The site on this antibiotic biosynthesis monooxygenase from Peptoniphilus poses a mixed chemical problem. Its helices carry hydrophobic side chains among charged ones, and beside them a charged loop runs into a strand. An antibody Fv has to cover the greasy parts while compensating any polar groups it takes away from water.

Target sequence: MKFFTRKILTKENYNKALELLKELRDKSRLEQGCIYYDLYSDVDSPYTIIINEEWENLEFQQKHTQSEHFKRIVPLVAELVKEKSPLIRFDELKEIK

Starting Fv: VH: QVQLVQSGAEVKKPGSSVKVSCKASGGTSSDYIISWVRQAPGQGLEWMGWISFGYGITNYAQKFQGRVIITADESSNTAYMELNSLKSEDTAVYYCAKKIYDFDTGPGEGITFVDGIWGQGTMVTVSS VL: DIVLTQTPLSLPVSLGDQASISCRSSQSVQDSSGNTYLHWYLQKPGQSPKLLIYKVSNRASGVPDRFSGSGSGTDFTLKISRVEAEDLGVYFCSQDLRSSSKTFGAGTKLELK

Folding the sequences together gives this model.
């Protein structure tokens, strides 16, 4: 189960959101079922943080959304973004023969 | 059940400051995000800013930037709003409010953030 | 800032009447996934605001089903199917699409004729 989202911040809120998201990343990586939880910058959109995550299955991802660090950090980040945005689920890319 | 209790009414002179407290009690485990909103007599609602308890992160409405200081004491679950250089137009009821969240909405956008729990209000009167 | 315009500003009613209150936003309050961040509050005389409806049409806990919200785009409506005395007060719409720019409508006073 692969997920992607973009957090679009103001210049003022970027470092605040980045510090929150680093804590979320570090704690999420310790959860059972977390394959990866990674943060990226967007070369074409300054003050944007991309979250890319993979969980073994939906049950583990649902447990993640009930975790103490999720419930504590995600609402704070949502208040820092310019505009609320979705979590996007996607499938693994397949090689073209 | 989360409950917000604010400090009592205050009478202040122009040029002074006021510090209103908002204590959160009840409920469990989530970091509190507390907003401050004021209402002048007979007027509508005006958002002032918010604070997170655990991280001390603040955001202020542009109108109040430089005059308002919002702080929190995580150990006592109490937020504070200090408004400086008071004028008569700052006479208002000052409310604190806590965001409520809905994590179980079904489609992949399960989180709703709205000011759902409000304190009783604190009347601040500014007069000479 | 997103401006919310409520009409009417005063709505005189008799008990048992149906009431309808309009809120128009100066721009969309919808995010890229279709969530619409428009909410309704009731403030009774001498009380703090209380949440009635969130995200256009969802009733908050304990809100009677005579309250309903609807709308799309920039036009939103709160309806009360049968006004009771406890419904009297000032109704505010509110939006919080953007974290730095929460705004409220000016309010609609629901009062007895």
């Amino acid at each position: 189960m692969k997920f992607f989202t973009r957090k679009i911040l103001t210049k003022e809120n970027y470092n605040k959101a980045l510090e929150l998201l680093k804590e979320l990343r570090d704690k999420s990586r310790l959860e059972q079922g977390c394959i990866y939880y990674d943060l990226y910058s967007d070369v074409d959109s300054p003050y944007t943080i991309i979250i890319n995550e993979e969980w073994e299955n939906l049950e583990f991802q649902q447990k993640h959304t009930q975790s103490e660090h999720f419930k504590r950090i995600v609402p704070l980040v949502a208040e820092l973004v310019k505009e609320k945005s979705p979590l996007i689920r996607f499938d693994e890319l397949k090689e073209i023969k | 059940q989360v409950q917000l209790v604010q400090s009592g009414a205050e009478v202040k002179k122009p040029g002074s400051s006021v510090k209103v407290s908002c204590k959160a009690s009840g409920g469990t485990s989530s970091d509190y995000i507390i907003s401050w909103v004021r209402q002048a007599p007979g007027q509508g609602l005006e958002w002032m800013g918010w604070i997170s308890f655990g991280y001390g992160i603040t955001n202020y409405a542009q109108k109040f930037q430089g005059r308002v200081i919002i702080t929190a004491d995580e150990s006592s679950n109490t937020a504070y709003m200090e408004l400086n250089s008071l004028k008569s137009e700052d006479t208002a009821v000052y409310y604190c409010a806590k965001k409520i969240y809905d994590f179980d909405t079904g489609p992949g956008e399960g989180i709703t953030f709205v000011d759902g729990i409000w304190g009783q209000g604190t009347m601040v009167t500014v007069s000479s | 800032d997103i401006v919310l315009t409520q009409t009417p500003l005063s709505l005189p009613v008799s008990l048992g009447d149906q009431a309808s209150i309009s809120c128009r936003s100066s721009q969309s309050v919808q995010d890229s996934s279709g969530n619409t961040y428009l909410h309704w509050y009731l403030q009774k005389p001498g009380q703090s605001p209380k949440l009635l409806i969130y995200k256009v049409s969802n009733r908050a806990s304990g809100v009677p089903d005579r309250f309903s919200g609807s709308g799309s785009g920039t036009d939103f409506t709160l309806k009360i199917s049968r006004v009771e005395a406890e419904d009297l007060g000032v109704y505010f719409c509110s939006q919080d699409l953007r974290s730095s720019s929460k705004t409220f409508g000016a309010g609609t006073k629901l009062e007895l004729k």

All structures and outcomes here come from computation, and none has been confirmed by experiment. Numbering is sequential along each chain. Each mutant is made from and compared with the incumbent, the best design so far, beginning with a starting Fv that cannot be placed reliably on the target.

## Mutant 1: heavy-chain D102H+E109G

The calculation strongly favors heavy-chain D102H+E109G, both in CDR-H3. A defined binding mode appears, with heavy-chain G109 making a main-chain hydrogen bond to the backbone of target L87, in the strand. Heavy-chain H102 has no consistent contact. The substitutions come together, so neither can take the credit from this result, and both are carried forward.

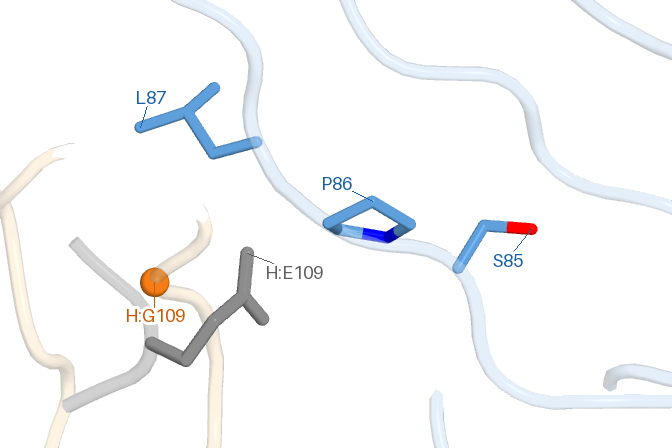
Heavy-chain E109G beside target S85, P86 and L87, with the old side chain gray, the new one orange and target residues blue. Only one of the repeated predictions is pictured each time, with dashes for its possible hydrogen bonds; a bond that most other predictions lack is treated as absent in the text.

## Mutant 2: heavy-chain I111L

Heavy-chain I111L scores far below the incumbent. This CDR-H3 isoleucine rests against target V74 and P75, and with leucine the Fv can no longer be placed reliably. The side chains are isomers, which suggests that branching matters on this helical patch. Isoleucine stays.

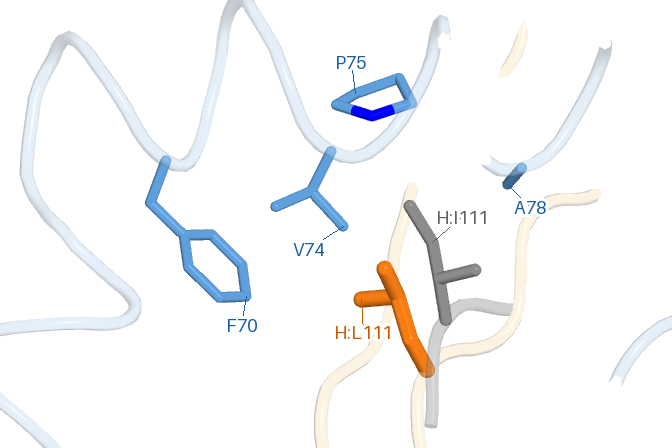
Heavy-chain I111L with target F70, V74, P75 and A78.

## Mutant 3: heavy-chain I33M

With heavy-chain I33M in CDR-H1, the Fv is expected to be a much weaker binder. Methionine keeps isoleucine's contacts with target P75 and L76 and also reaches E79, so the contacts do not explain the loss. Ordering a more flexible side chain may be costly. The substitution is dropped.

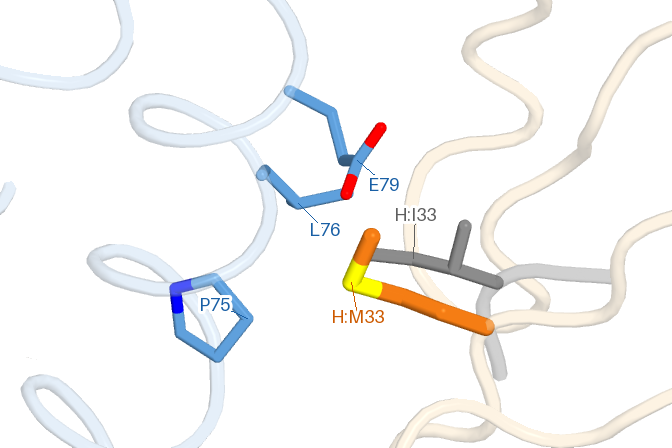
Heavy-chain I33M near target P75, L76 and E79.

## Mutant 4: light-chain L97Y

Light-chain L97Y, in CDR-L3, is predicted to stabilize the complex. Leucine lies against target E83 and shares a backbone hydrogen bond with target K84. Tyrosine preserves both and also packs against K84, while light-chain S99 gains a backbone hydrogen bond to target K82. The ring plausibly offers a broader surface for the aliphatic stems of these charged residues. This mutant becomes the incumbent.

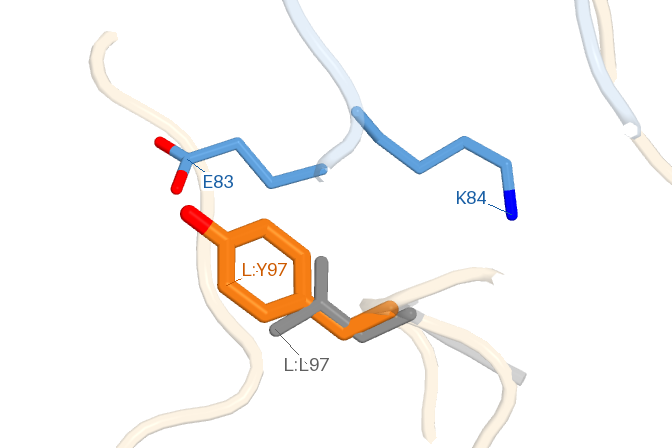
Light-chain L97Y beside target E83 and K84.

## Mutant 5: heavy-chain G110P

Heavy-chain G110P is disfavored by the calculation. Glycine only grazes target L87, and proline makes no lasting contact. Nearby CDR-H3 residues gain helix contacts, but heavy-chain Y101 loses its hydrogen bond to target E79, and heavy-chain F103 leaves target F70 and L87. Proline's restricted backbone probably reshapes the loop, and glycine is retained.

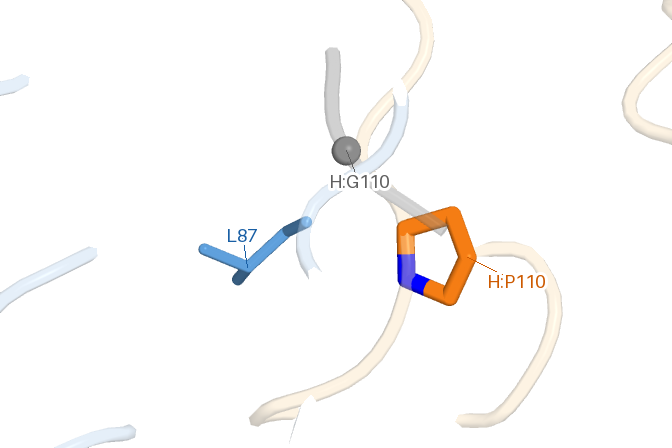
Heavy-chain G110P with target L87.

## Mutant 6: heavy-chain G109E

The reversion heavy-chain G109E scores below the incumbent. The backbone hydrogen bond to target L87 gives way to a glancing contact, and heavy-chain Y101 loses target P75 and E79. This isolates a benefit from the glycine introduced in mutant 1, without showing that it accounts for that whole gain. Glycine stays.

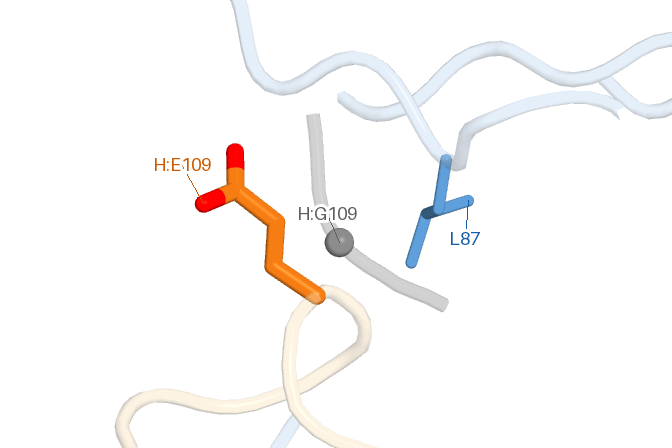
Heavy-chain G109E next to target L87.

## Mutant 7: heavy-chain Y101I

Heavy-chain Y101I is predicted to destabilize the complex. The CDR-H3 tyrosine covers target P75 and hydrogen-bonds to target E79, whereas isoleucine meets target K71 instead. Heavy-chain G108 also loses its backbone bond to target L87. A short, branched side chain seems a poor replacement for the ring, and it is not kept.

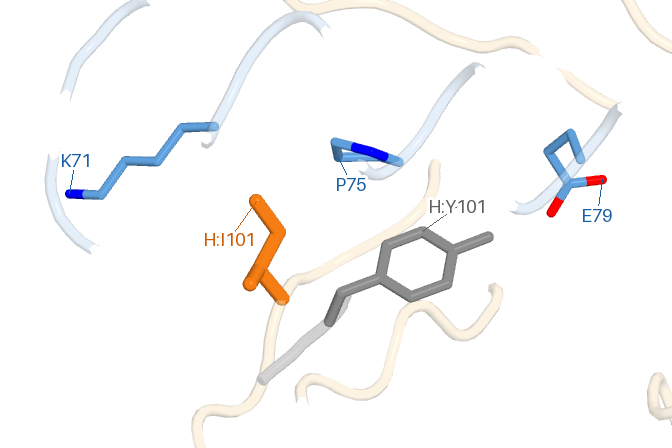
Heavy-chain Y101I with target K71, P75 and E79.

## Mutant 8: heavy-chain P107F

The calculation strongly disfavors heavy-chain P107F. Proline only brushes target L87 and R89, and phenylalanine just R89. The larger changes lie elsewhere in CDR-H3: heavy-chain G108 loses its backbone bond to target L87, and heavy-chain Y101 its hydrogen bond to target E79. That points to altered loop geometry. The incumbent stands.

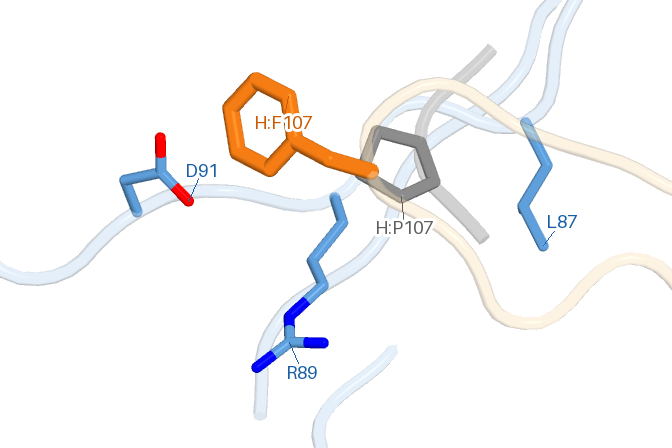
Heavy-chain P107F near target L87, R89 and D91.

## Mutant 9: heavy-chain P107K

Heavy-chain P107K is expected to give a far weaker binder. Lysine finds no steady partner in place of proline's light contacts, and the Fv shifts on the target. Heavy-chain G108 and F103 lose target L87, and heavy-chain S52 loses target L76. Repulsion from target R89 could contribute. Proline remains.

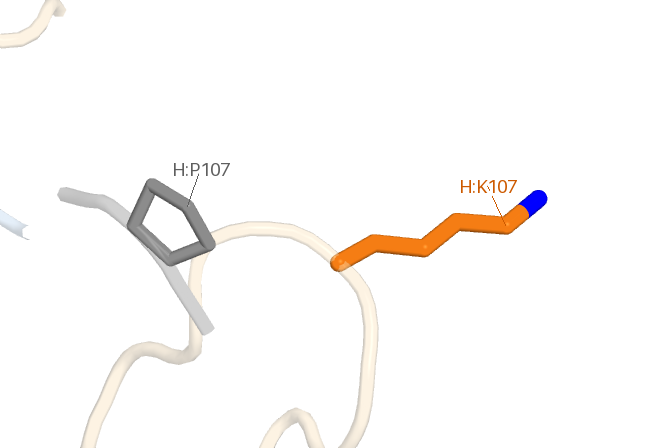
Heavy-chain P107K, with the old binder laid onto the new pose and no target residue close enough to draw.

## Mutant 10: heavy-chain F113N

Heavy-chain F113N scores above the incumbent. The CDR-H3 phenylalanine has no persistent target contact, while asparagine hydrogen-bonds to the backbone of target P75 and to target E79, against which it also packs. A small amide appears to suit these polar groups better than a ring.

The surroundings adjust too. Target E79 loses its salt bridge with heavy-chain K99 and its hydrogen bond with heavy-chain Y101, while heavy-chain I111 gains a backbone hydrogen bond to target K84. The substitution is carried forward.

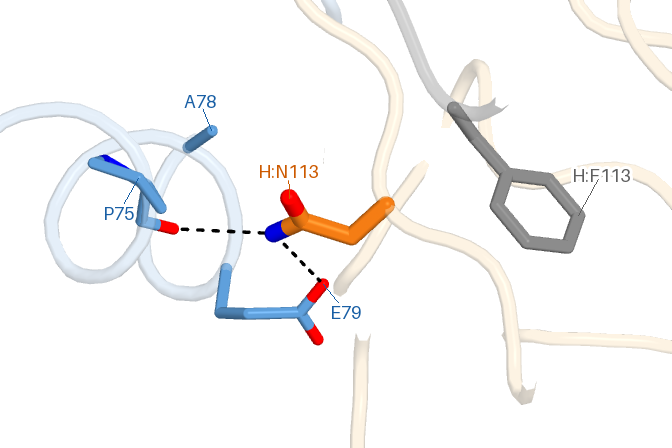
Heavy-chain F113N beside target P75, A78 and E79.

## Mutant 11: heavy-chain G109L

A weaker binder is predicted for heavy-chain G109L. Leucine keeps the backbone bond to target L87 and adds packing against target F3 and L87. However, heavy-chain I57, T105 and P107 lose target L20, T65 and R89, respectively. Since glutamate also scores lower here, a sizeable side chain may disturb how the loop sits. Glycine is kept.

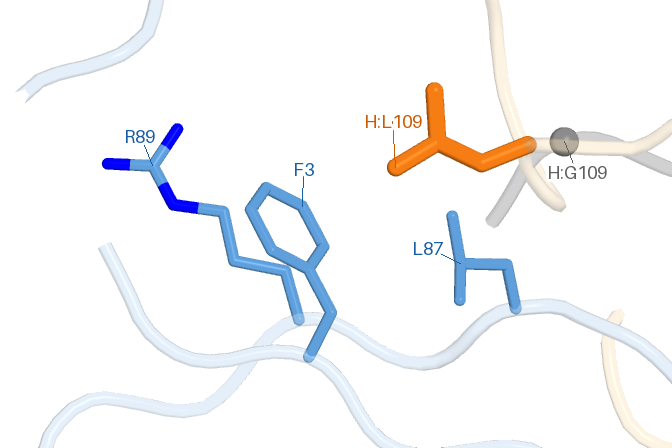
Heavy-chain G109L with target F3, L87 and R89.

## Mutant 12: light-chain S100A

Light-chain S100A scores about level with the incumbent. The CDR-L3 serine skims target V81 and K82, and alanine only V81, so the hydroxyl seems dispensable. Losses elsewhere, including the salt bridge from light-chain R98 to target E83, carry no evident net cost. The incumbent is unchanged.

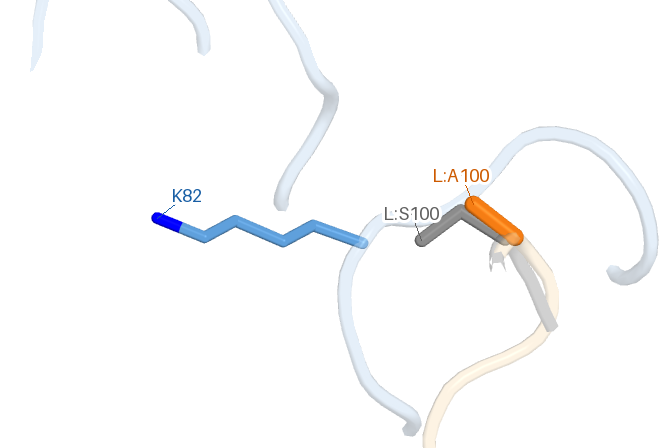
Light-chain S100A near target K82.

## Mutant 13: heavy-chain P107R

Heavy-chain P107R is disfavored by the calculation. In the current incumbent, proline packs against target R89. Arginine holds no regular contact, although heavy-chain F103 regains target L87. As with lysine, a positive charge near target R89 may be unwelcome, and the substitution is dropped.

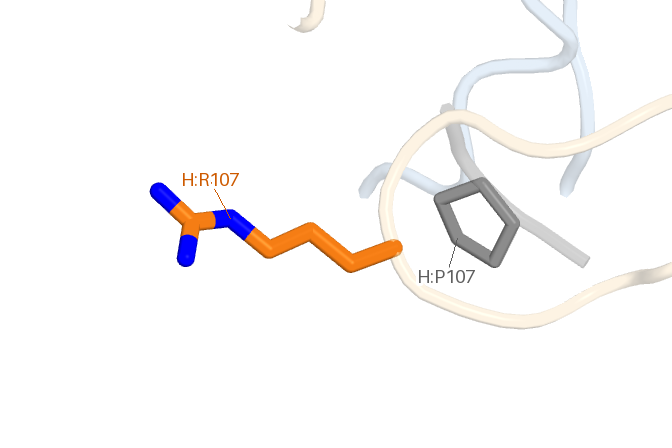
Heavy-chain P107R, with the old binder superimposed on the new pose and no target residue near enough to show.

## Mutant 14: heavy-chain P107Q

The calculation is essentially indifferent to heavy-chain P107Q. Proline's packing against target R89 dwindles to a marginal contact with glutamine. Proline stays, but its ring is apparently not essential: a neutral polar residue is tolerated where aromatic and cationic ones score lower.

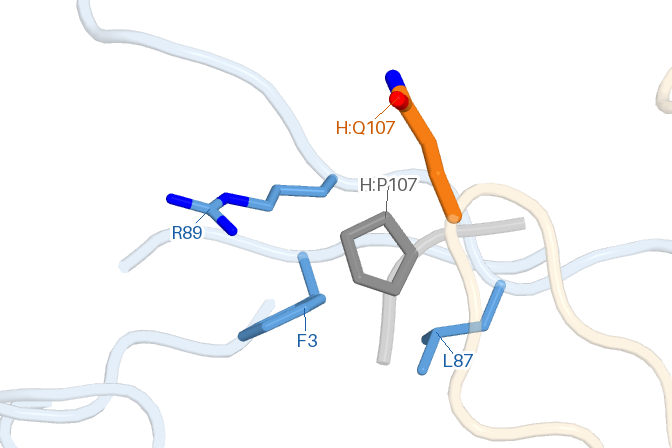
Heavy-chain P107Q with target F3, L87 and R89.

## Mutant 15: heavy-chain I57Y

Heavy-chain I57Y, in CDR-H2, leaves predicted stability about the same. Isoleucine contacts target L20, and tyrosine adds target K16 and L76 plus a hydrogen bond to target E19. The cost of desolvating polar groups may cancel the benefit of the extra contacts. It is not adopted.

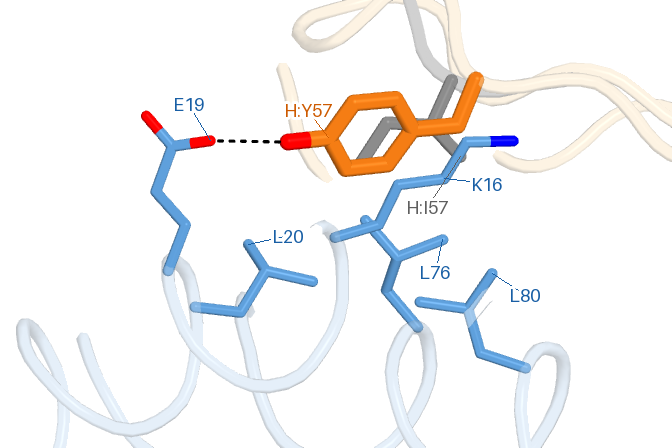
Heavy-chain I57Y among target K16, E19, L20, L76 and L80.

## Mutant 16: heavy-chain N59I

Heavy-chain N59I is expected to bind about as well as the incumbent. The CDR-H2 asparagine sits at the fringe of target N13 and E79, while isoleucine packs against target L80. The new hydrophobic contact brings no clear gain, for reasons the contacts do not reveal. Asparagine remains.

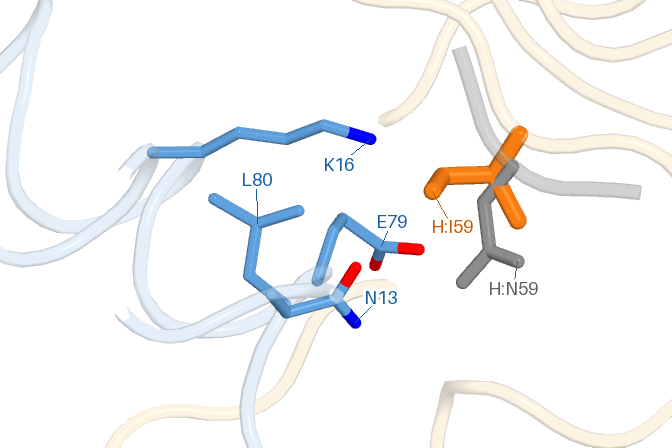
Heavy-chain N59I near target N13, K16, E79 and L80.

## Mutant 17: light-chain D96L

Light-chain D96L is predicted to destabilize the complex. Both residues make a backbone hydrogen bond from CDR-L3 to target K84, but only aspartate forms a salt bridge with it. Heavy-chain I111 also loses its bond to that lysine. The lost charge pairing is the likely cause, and aspartate stays.

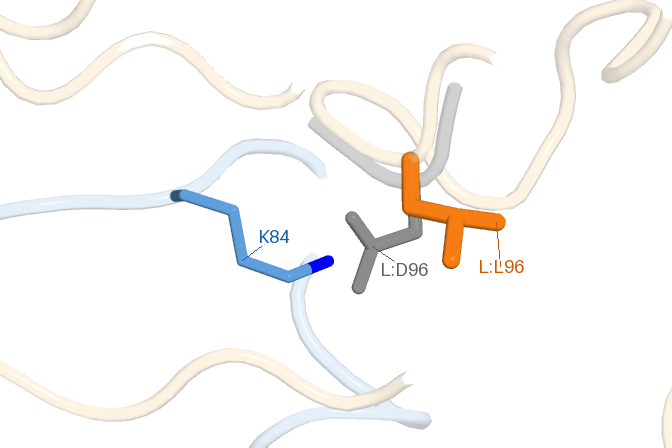
Light-chain D96L beside target K84.

## Mutant 18: heavy-chain Y101K

Heavy-chain Y101K scores below the incumbent. Tyrosine now spans target K71 and P75, and lysine keeps only P75. Heavy-chain I111 also loses target P75 and K84. Taken with the isoleucine result, this suggests that the broad ring helps seat CDR-H3 on the helix even without a hydrogen bond to target E79. Tyrosine is retained.

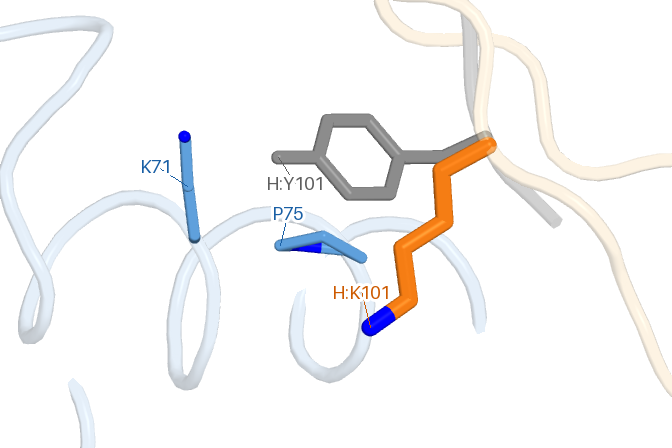
Heavy-chain Y101K with target K71 and P75.

## The resulting design

The best design overall is mutant 10, carrying heavy-chain D102H+E109G+F113N and light-chain L97Y. It scores far above the start, and its interface is predicted with confidence.

Final Fv: VH: QVQLVQSGAEVKKPGSSVKVSCKASGGTSSDYIISWVRQAPGQGLEWMGWISFGYGITNYAQKFQGRVIITADESSNTAYMELNSLKSEDTAVYYCAKKIYHFDTGPGGGITNVDGIWGQGTMVTVSS VL: DIVLTQTPLSLPVSLGDQASISCRSSQSVQDSSGNTYLHWYLQKPGQSPKLLIYKVSNRASGVPDRFSGSGSGTDFTLKISRVEAEDLGVYFCSQDYRSSSKTFGAGTKLELK

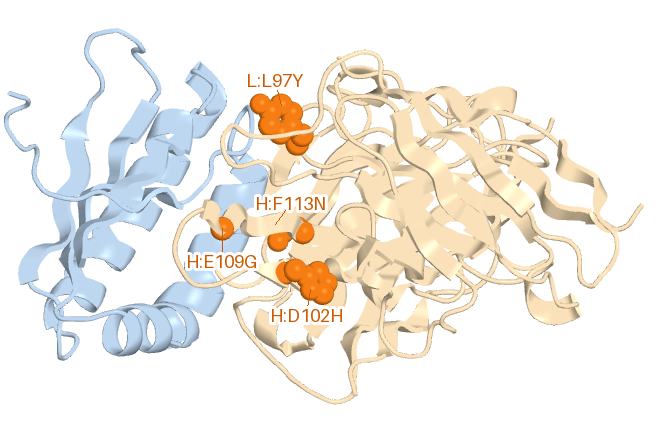
The whole final complex, with the target pale blue, the binder pale orange and side chains that differ from the start as orange spheres.

## What this target wants

Along the strand, the predictions favor backbone pairing with target L87 through heavy-chain G108 and G109, with glycine also preferred over proline at heavy-chain 110. On the helical stretch from target K71 to E79, they favor isoleucine at heavy-chain 33 and 111, tyrosine at heavy-chain 101 and a small hydrogen-bonding amide at heavy-chain 113. Heavy-chain W50, Y55 and F103 also cover the helices, though no mutant tests them. At target E83 and K84, the preferred partners are tyrosine at light-chain 97 and aspartate at light-chain 96.

The predictions argue against glutamate or leucine at heavy-chain 109, phenylalanine or a positive charge at heavy-chain 107, and even the conservative swaps tried at heavy-chain 33 and 111. Heavy-chain 57 and 59 and light-chain 100 tolerate the substitutions tried, but none offers a predicted gain, even where it adds contacts.